# Interface chemistry of an antibody Fv designed against Immunity protein 51

The target was Immunity protein 51 from Isosphaeraceae, or possibly one domain of it: MGGEAYFVAPDACPRRSVSDHVQQLTATGYPCREEADEWGHWVVFDGLESTLNFTVEEGVAVFATFEMAVMNDPPELFDAVERAFAEAGWETGPVEEG

The starting Fv comprised these heavy and light chains: VH: QVQLQESGPGLVAPSQSLSITCTVSGFHVRAYPFNWVRQPPGKGLEWLGMIAQNGDASYNSALKSRLSISKDNSKSQVFLKMNSLHTDDTARYYCARGKIRGMFYWGQGTTLTVSS VL: DIVLTQSPASLSASVGETVTITCRASGNIDDKIAWYQQKQGKSPQLLVYYPPGQWDGVPSRFSGSGSGTQYSLKINSLQPDDFGSYYCQHYYEPPRTFGGGTKLEIK

Predicted complex (target, then binder):
Amino acid sequence: MGGEAYFVAPDACPRRSVSDHVQQLTATGYPCREEADEWGHWVVFDGLESTLNFTVEEGVAVFATFEMAVMNDPPELFDAVERAFAEAGWETGPVEEG
Amino acid sequence: QVQLQESGPGLVAPSQSLSITCTVSGFHVRAYPFNWVRQPPGKGLEWLGMIAQNGDASYNSALKSRLSISKDNSKSQVFLKMNSLHTDDTARYYCARGKIRGMFYWGQGTTLTVSS
Amino acid sequence: DIVLTQSPASLSASVGETVTITCRASGNIDDKIAWYQQKQGKSPQLLVYYPPGQWDGVPSRFSGSGSGTQYSLKINSLQPDDFGSYYCQHYYEPPRTFGGGTKLEIK
């Protein structure tokens, strides 16, 4: 079943931009780029269907949603994303299911 | 599993105000932007506005002076308010969850009739 | 505001035919266009975005194309389930306006 994962920057976490996160994620072996418009901060992975979206407050990324394309993308992508956020000091946020 | 349900007053007199609530389940409201779209009977779609994850809103410029979009993450609700209603505001009103490059999950919509 | 002029307003076609619906923008939208299908009495559904991007589960016979201010949705080999209304929308900047729609009817 496809799923979402949430990541939350704790208050004590260093302030990081979406660009900083994109750089770190790219280093995991899954190149990605931001497709932001004036009210959204979306990150796409080259050749893959999974996406991240970031919530940004005053230039700082504070929350992220990873939408995993479980049928089309390698499961190792989730592990890499989870590890990158853990290395950034972020925590797994609550998951709500309908 | 993902659900969006609009609810509103159904019938409102001209010059009064509209308030429509979109109640969401199956995901965190804070995690996605939301759009409001309306469709007059027998006519096309009209984008009204949106609210970003951080609460910043933007609006259709022709309607901007009469619109307000807000949300309450803890209640899983997104709100549309519109003042100074005209009979031309009669339409079906939709909320839709934003996704990269589009609007993927739409509510069923709720009908507003503006009539004396 | 960017205005999308969609044509034709209505179109009659037979099952198996190929049709093209066009959308012209009043200013540059940098290929940031989406196409929606709406069947009678239902909510709109996203079909394709930024040519050649395609949404999961959308049949390959739906394709978008274009650049600059001229965009098209092509539907190859029409099926009975394809009849309904089609809308383009840009997502270049607010307001994210829709085209006027095209009603696709069975001949």

The site spanned several strands and their loops. Target Tyr6, Phe63 and Thr65 faced CDR-H1, while Trp39 and Trp42 offered another aromatic surface. Among them lay acidic residues, including Glu4, Glu35, Asp37 and Glu67.

Numbering is sequential along each chain. Binder residues are marked heavy or light, and unmarked residues belong to the target. All structures and binding effects were computed, and would need experiments to confirm them. Each candidate was built on and compared with the incumbent, the best design up to that point.

## CDR-H3 and its acidic surroundings

The predicted affinity of the heavy R30Y/K99R/I100R candidate decreased sharply. Originally, heavy Arg30 lay against Phe63, heavy Lys99 paired with Glu67, and heavy Ile100 rested on Glu35 and Trp42. The candidate could not be placed reliably, leaving the loss unexplained.

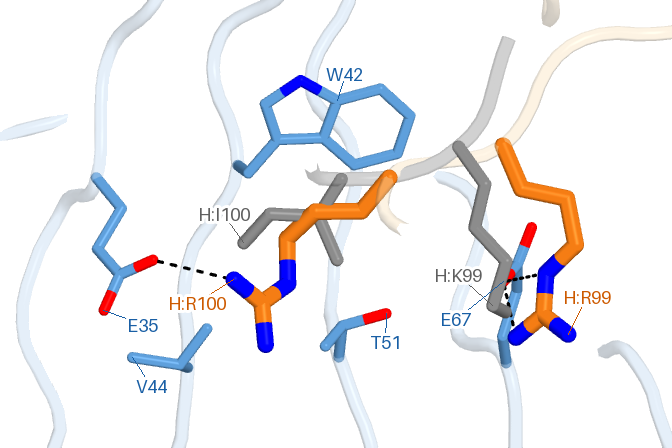
Heavy I100R and K99R near Glu35, Trp42 and Glu67, with old side chains gray, new ones orange and target residues blue. Here and below, any dashes link polar atoms that lie close in one sampled model; the discussion ignores those that don't recur across predictions.

For heavy R30L/N54Y/G98L, modelled binding strength shrank greatly. Heavy Asn54 had hydrogen-bonded to the Val56 backbone, and heavy Gly98 had grazed Trp42. Added bulk or the loss of heavy Arg30 might have mattered, but no dependable structure emerged.

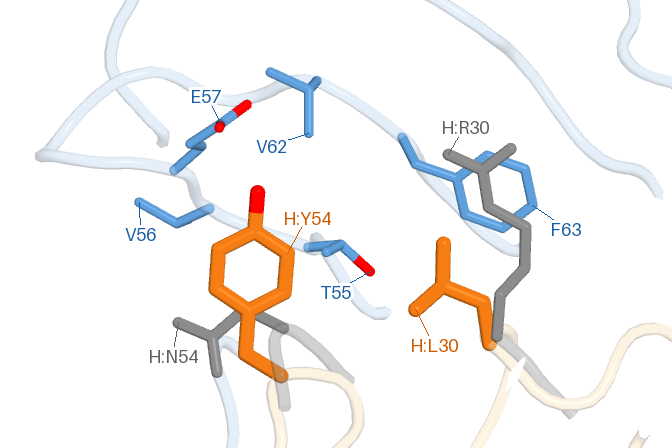
Heavy N54Y and R30L near Thr55, Val56 and Phe63.

Heavy I100R with light Y91F brought a decline in predicted affinity. The mutations added charge beside Glu35 and removed a hydroxyl from a ring near Asp37, but the resulting binding mode was uncertain.

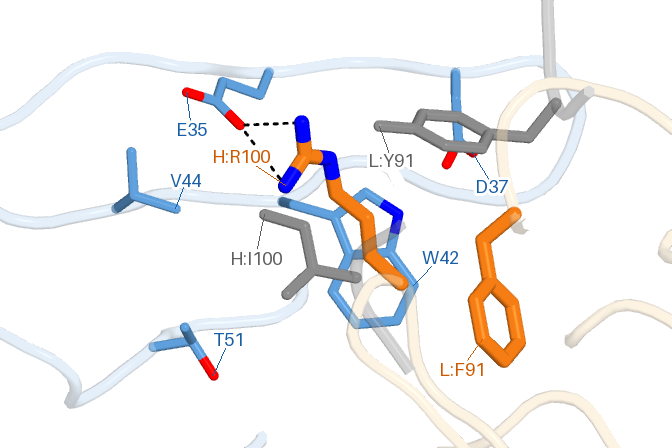
Heavy I100R and light Y91F near Glu35, Asp37 and Trp42.

With heavy H28L/I100R and light P94T, computed binding improved, and this candidate became the incumbent. Heavy Leu28 kept the contact with Tyr6 and also reached Phe63, Glu96 and Glu97. Heavy Arg100 formed a salt bridge with Glu35 while lying along Trp42 and Val44, a setting suited to a long side chain with a charged tip. Light Thr94 hydrogen-bonded to Glu38 through both backbone and side chain, and heavy Arg101 gained a salt bridge with Glu49. No mutation could be credited alone.

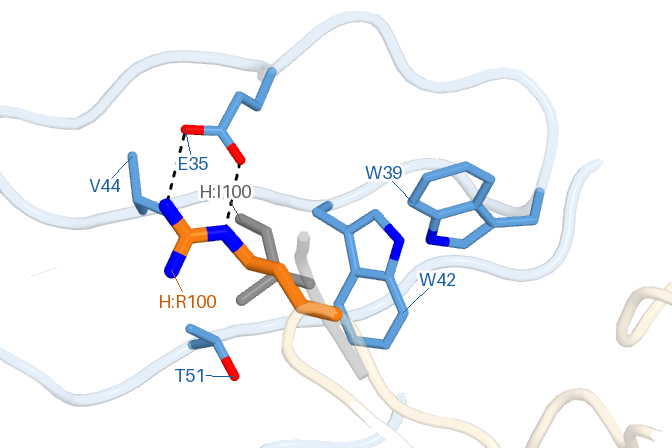
Heavy I100R among Glu35, Trp42 and Val44.

## The heavy-chain loops across the strands

The expected affinity of heavy F27Y/L28I/K99R fell steeply. These were conservative mutations, at positions facing Tyr6, Phe63 and Glu67, yet they yielded no trustworthy complex from which to infer a cause.

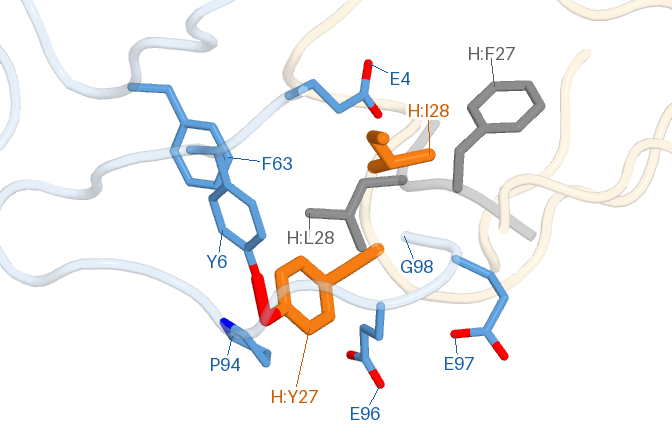
Heavy L28I and F27Y near Tyr6, Phe63 and Glu96.

For heavy Q53Y/K99I/R100L, predicted binding strength dropped markedly. Heavy Tyr53 met Trp39 and Gly40, whereas the glutamine had engaged Asn53 and Thr55. The aliphatic replacements in CDR-H3 gave up the salt bridges to Glu67 and Glu35, plausibly a costly combination on so acidic a surface.

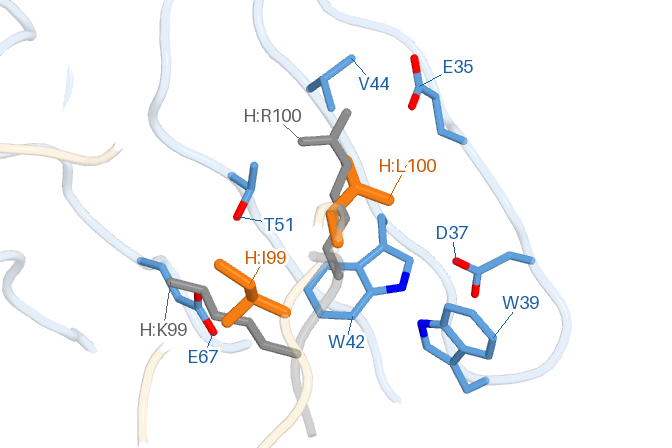
Heavy R100L and K99I near Glu35, Trp42 and Glu67.

Heavy L28F/R30I produced a large decline in computed affinity. Heavy Phe28 reached Pro94 but left Glu96 and Glu97, while heavy Ile30 retained Phe63 and added a backbone hydrogen bond to Thr55. Heavy Ala31 lost its backbone bond to Thr65, suggesting that the loop sat less well.

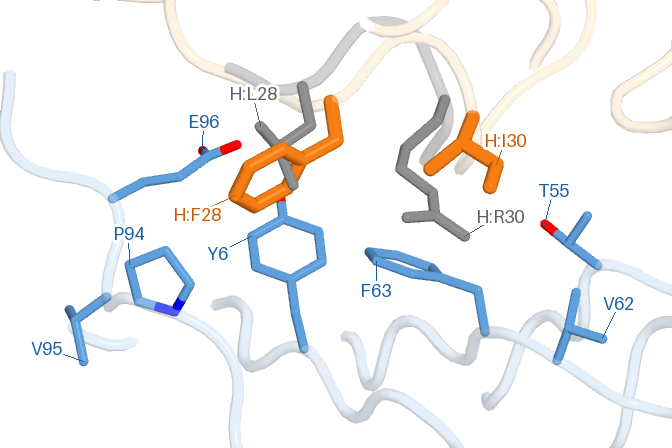
Heavy L28F and R30I near Tyr6, Thr55, Phe63 and Pro94.

With heavy Y32R/N54Y/R100W, modelled binding was much weaker than the incumbent's. Heavy Arg32 paired with Glu67 but lacked the tyrosine's hydrogen bond to Glu4, and neighbouring CDR-H1 contacts with Tyr6, Phe63 and Thr65 disappeared. Heavy Tyr54 still bonded to Val56. Heavy Trp100 covered Trp42 and Val44 but could not complement the charge of Glu35.

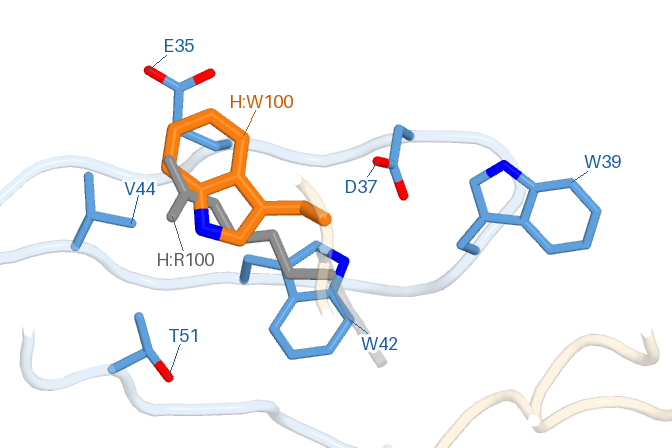
Heavy R100W among Glu35, Trp42 and Val44.

The predicted affinity of heavy R30N/K99R/R100G decreased greatly. Glycine removed the side chain that had spanned Glu35, Trp42 and Val44, and asparagine shortened the one facing Phe63. The new contacts could not be established.

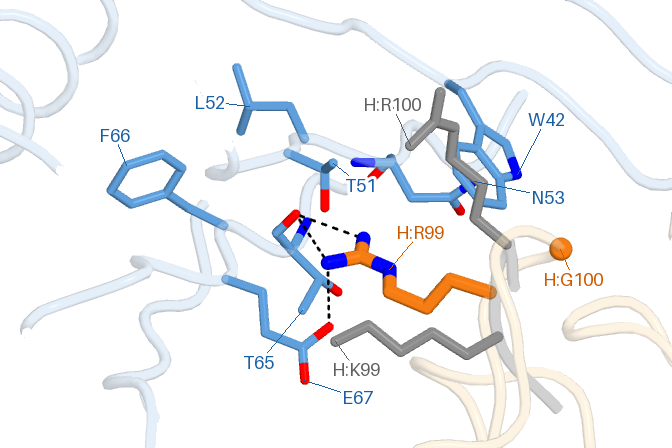
Heavy K99R and R100G near Trp42, Thr51 and Glu67.

## CDR-H1 and the opposite flank at CDR-L3

For heavy L28I with light Y91I, computed binding strength shrank. Heavy Ile28 gained Pro94 and Val95 but lost Phe63, while light Ile91 made fuller contact with Trp39. Side-chain shape may have mattered more than hydrophobicity alone.

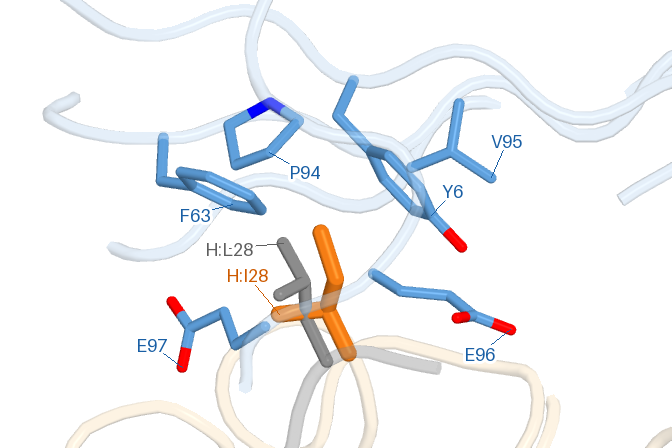
Heavy L28I near Tyr6, Phe63, Pro94 and Val95.

Heavy L28F/P33L with light Y91F gave a steep decline in predicted affinity. The Fv shifted, with heavy Phe28 leaving Tyr6 and light Phe91 making no persistent contact. Heavy Leu33 met Trp39 as light Arg96 lost it, so the larger heavy-chain residues may have displaced the interface.

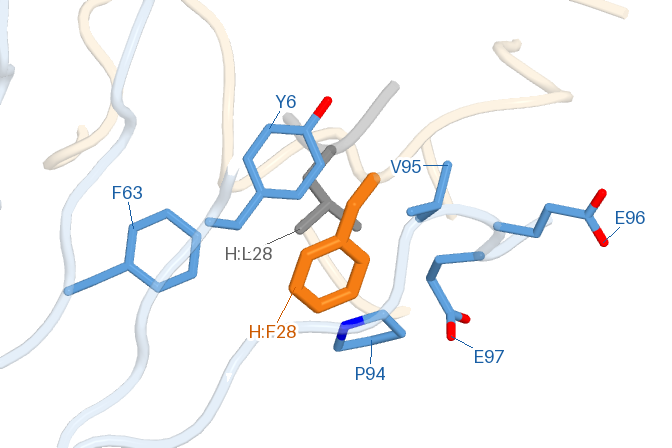
Heavy L28F near Tyr6, Phe63 and Pro94.

With heavy R30S/A31H and light R96G, modelled binding weakened. The Fv again moved, and heavy His31 touched Phe63 and bonded to Thr55 instead of Thr65. Heavy Ser30 only brushed Thr55, and light Gly96 had no side chain to offer Trp39. Heavy Tyr32 and heavy Lys99 also lost their respective partners, Glu4 and Glu67.

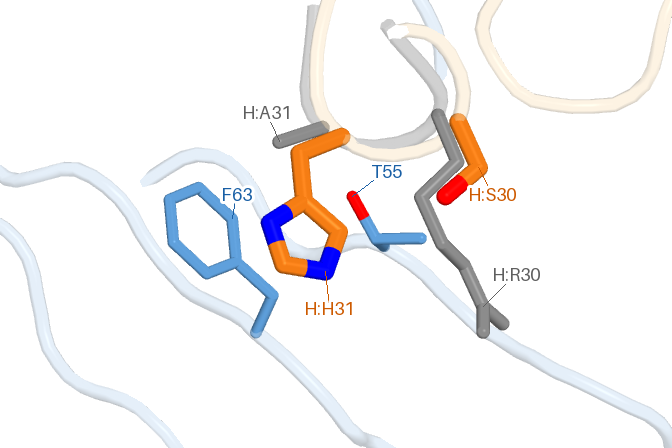
Heavy A31H and R30S near Thr55 and Phe63, with the old binder superposed on the new pose.

The expected affinity of heavy L28F/R100E fell sharply. A carboxylate replacing the arginine beside Glu35 would probably be repelled, although without a credible complex its effect could not be separated from that of the phenylalanine.

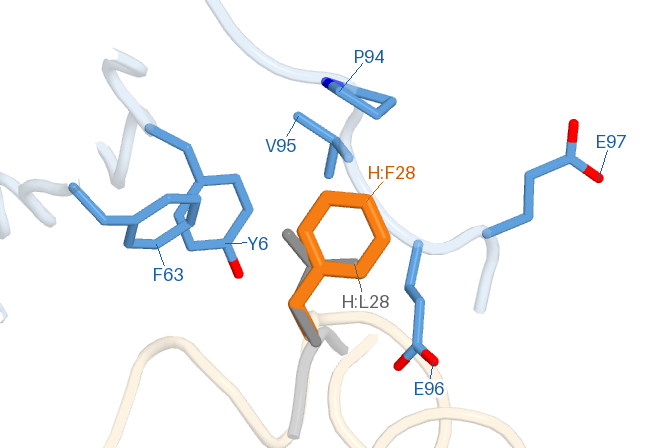
Heavy L28F beside Tyr6, Phe63 and Glu97.

For heavy A31G/R100P with light T94A, predicted binding strength persisted at about the same level, and the incumbent stayed. Heavy Pro100 lost the Glu35 salt bridge but lay against Trp42 and Thr51. Heavy Gly31 made backbone hydrogen bonds to Asn53 and Thr65, light Ala94 kept the backbone bond to Glu38, and heavy Arg97 paired with Glu67. The lost salt bridge thus appeared dispensable or compensated.

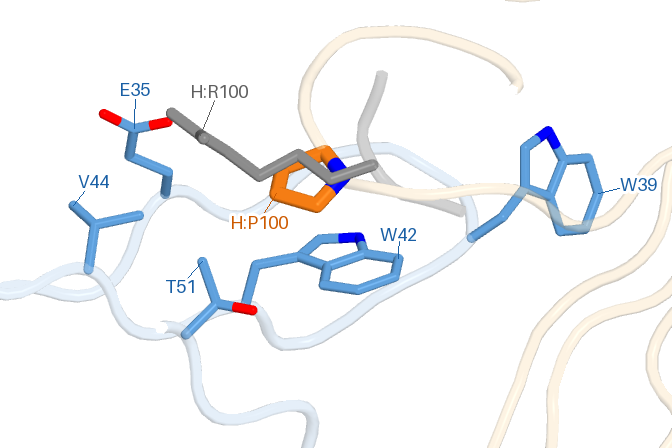
Heavy R100P near Glu35, Trp42 and Thr51.

## The loops around Trp39 and the adjoining strands

Heavy N54I with light E93Y/T94S showed no real departure from the incumbent's computed affinity and was not retained. Heavy Ile54 traded the Val56 hydrogen bond for contact with Glu57, while light Ser94 still bonded to Glu38. Light Tyr93 removed a negative charge near Glu38 but found no lasting partner.

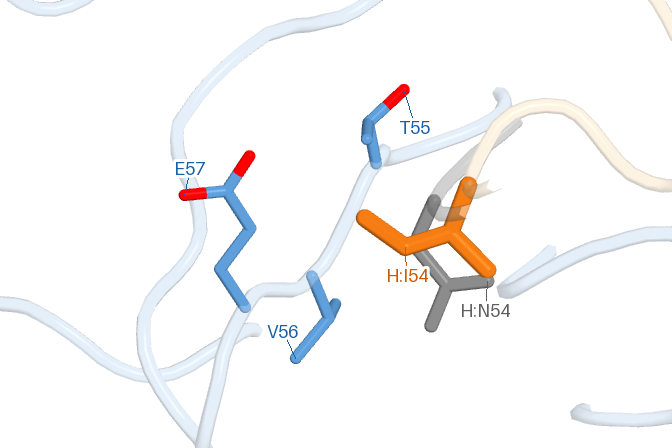
Heavy N54I beside Thr55, Val56 and Glu57.

With heavy A31G/G98Q/K99R, predicted binding improved, giving a new incumbent. Heavy Gly31 shed the alanine's nonpolar contacts but kept its backbone bond to Thr65. Heavy Arg99 preserved the Glu67 salt bridge, and heavy Gln98 skimmed Trp39 and Trp42. These changes explained little by themselves, although new Trp39 contacts from heavy Ala52 and light Thr94 suggested a closer fit around that ring.

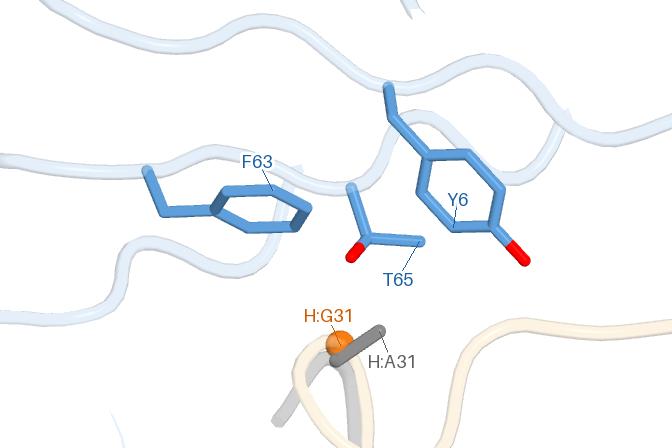
Heavy A31G near Tyr6, Phe63 and Thr65.

The modelled affinity of heavy A52L with light R96F increased, and both mutations were carried forward. Each set a sizeable hydrophobic side chain against Trp39, probably enclosing the indole better. Light Phe96 could not keep the arginine's salt bridge to Asp37, but light Lys32 took it over. Heavy Gln98 settled against Trp39 and light Tyr91 formed a backbone hydrogen bond to it, while light Thr94 lost its Trp39 contact and a hydrogen bond to Glu38.

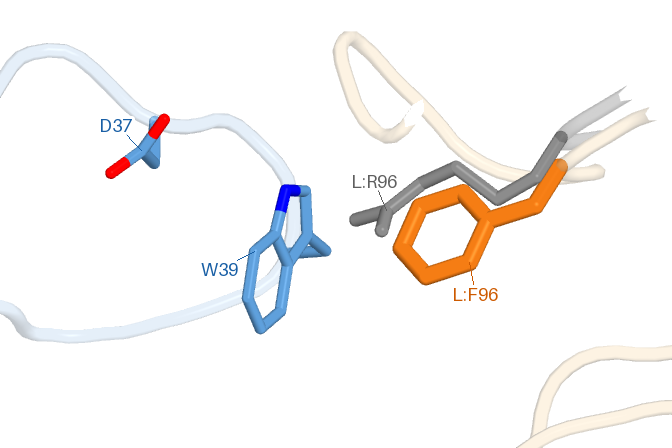
Light R96F beside Asp37 and Trp39.

For heavy Q53R with light Y91K, predicted binding strength shrank greatly. Heavy Arg53 hydrogen-bonded extensively to Asn53, Phe54 and Thr55, yet this did not prevent the loss. Light Lys91 touched Trp39 without the former backbone bond, and light Lys32 parted from Asp37. An unpaired charge beside the indole may have been unfavourable.

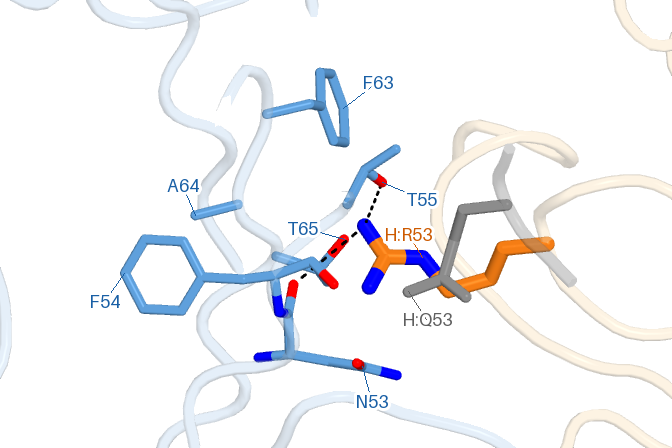
Heavy Q53R near Asn53, Phe54 and Thr55.

## The interface as a whole

The best design carried heavy H28L/A31G/A52L/G98Q/K99R/I100R and light P94T/R96F. Its interface was confidently modelled, and it was predicted to bind far better than the start.

Its sequence was: VH: QVQLQESGPGLVAPSQSLSITCTVSGFLVRGYPFNWVRQPPGKGLEWLGMILQNGDASYNSALKSRLSISKDNSKSQVFLKMNSLHTDDTARYYCARQRRRGMFYWGQGTTLTVSS VL: DIVLTQSPASLSASVGETVTITCRASGNIDDKIAWYQQKQGKSPQLLVYYPPGQWDGVPSRFSGSGSGTQYSLKINSLQPDDFGSYYCQHYYETPFTFGGGTKLEIK

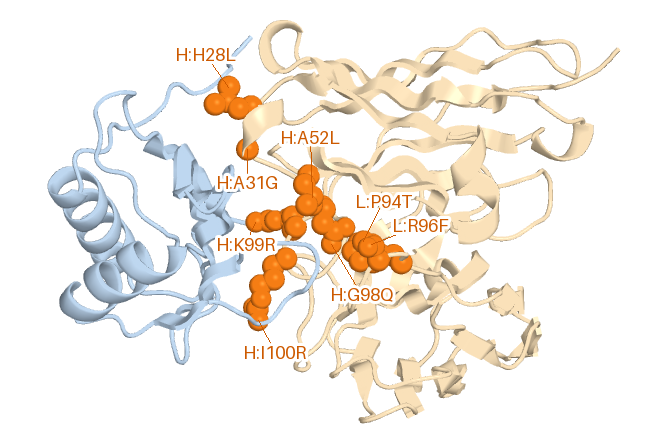
The final complex, with the target pale blue, the binder pale orange and mutated side chains as orange spheres.

The predictions favoured hydrophobic cover for the target's aromatic residues, with positive charge facing its acids. Trp39 was surrounded by heavy Met50, heavy Leu52, heavy Gln98 and light Phe96. Arginines at heavy 97, 99 and 100 together engaged Glu4, Glu67 and Glu35, while light Lys32 paired with Glu35 and Asp37. Across Tyr6, Phe63 and Thr65, the preferred heavy-chain residues were leucine at 28, arginine at 30, a small residue at 31 and tyrosine at 32.

Heavy 54 tolerated isoleucine, heavy 100 proline, and light 94 alanine or serine. By contrast, predicted binding fell in every candidate that replaced heavy Leu28, heavy Arg30, heavy Gln53 or light Tyr91, put an acid at heavy 100, or made heavy 99 and 100 both aliphatic. Because mutations always came in groups, these were changes to avoid on the combined evidence, with their individual costs unresolved.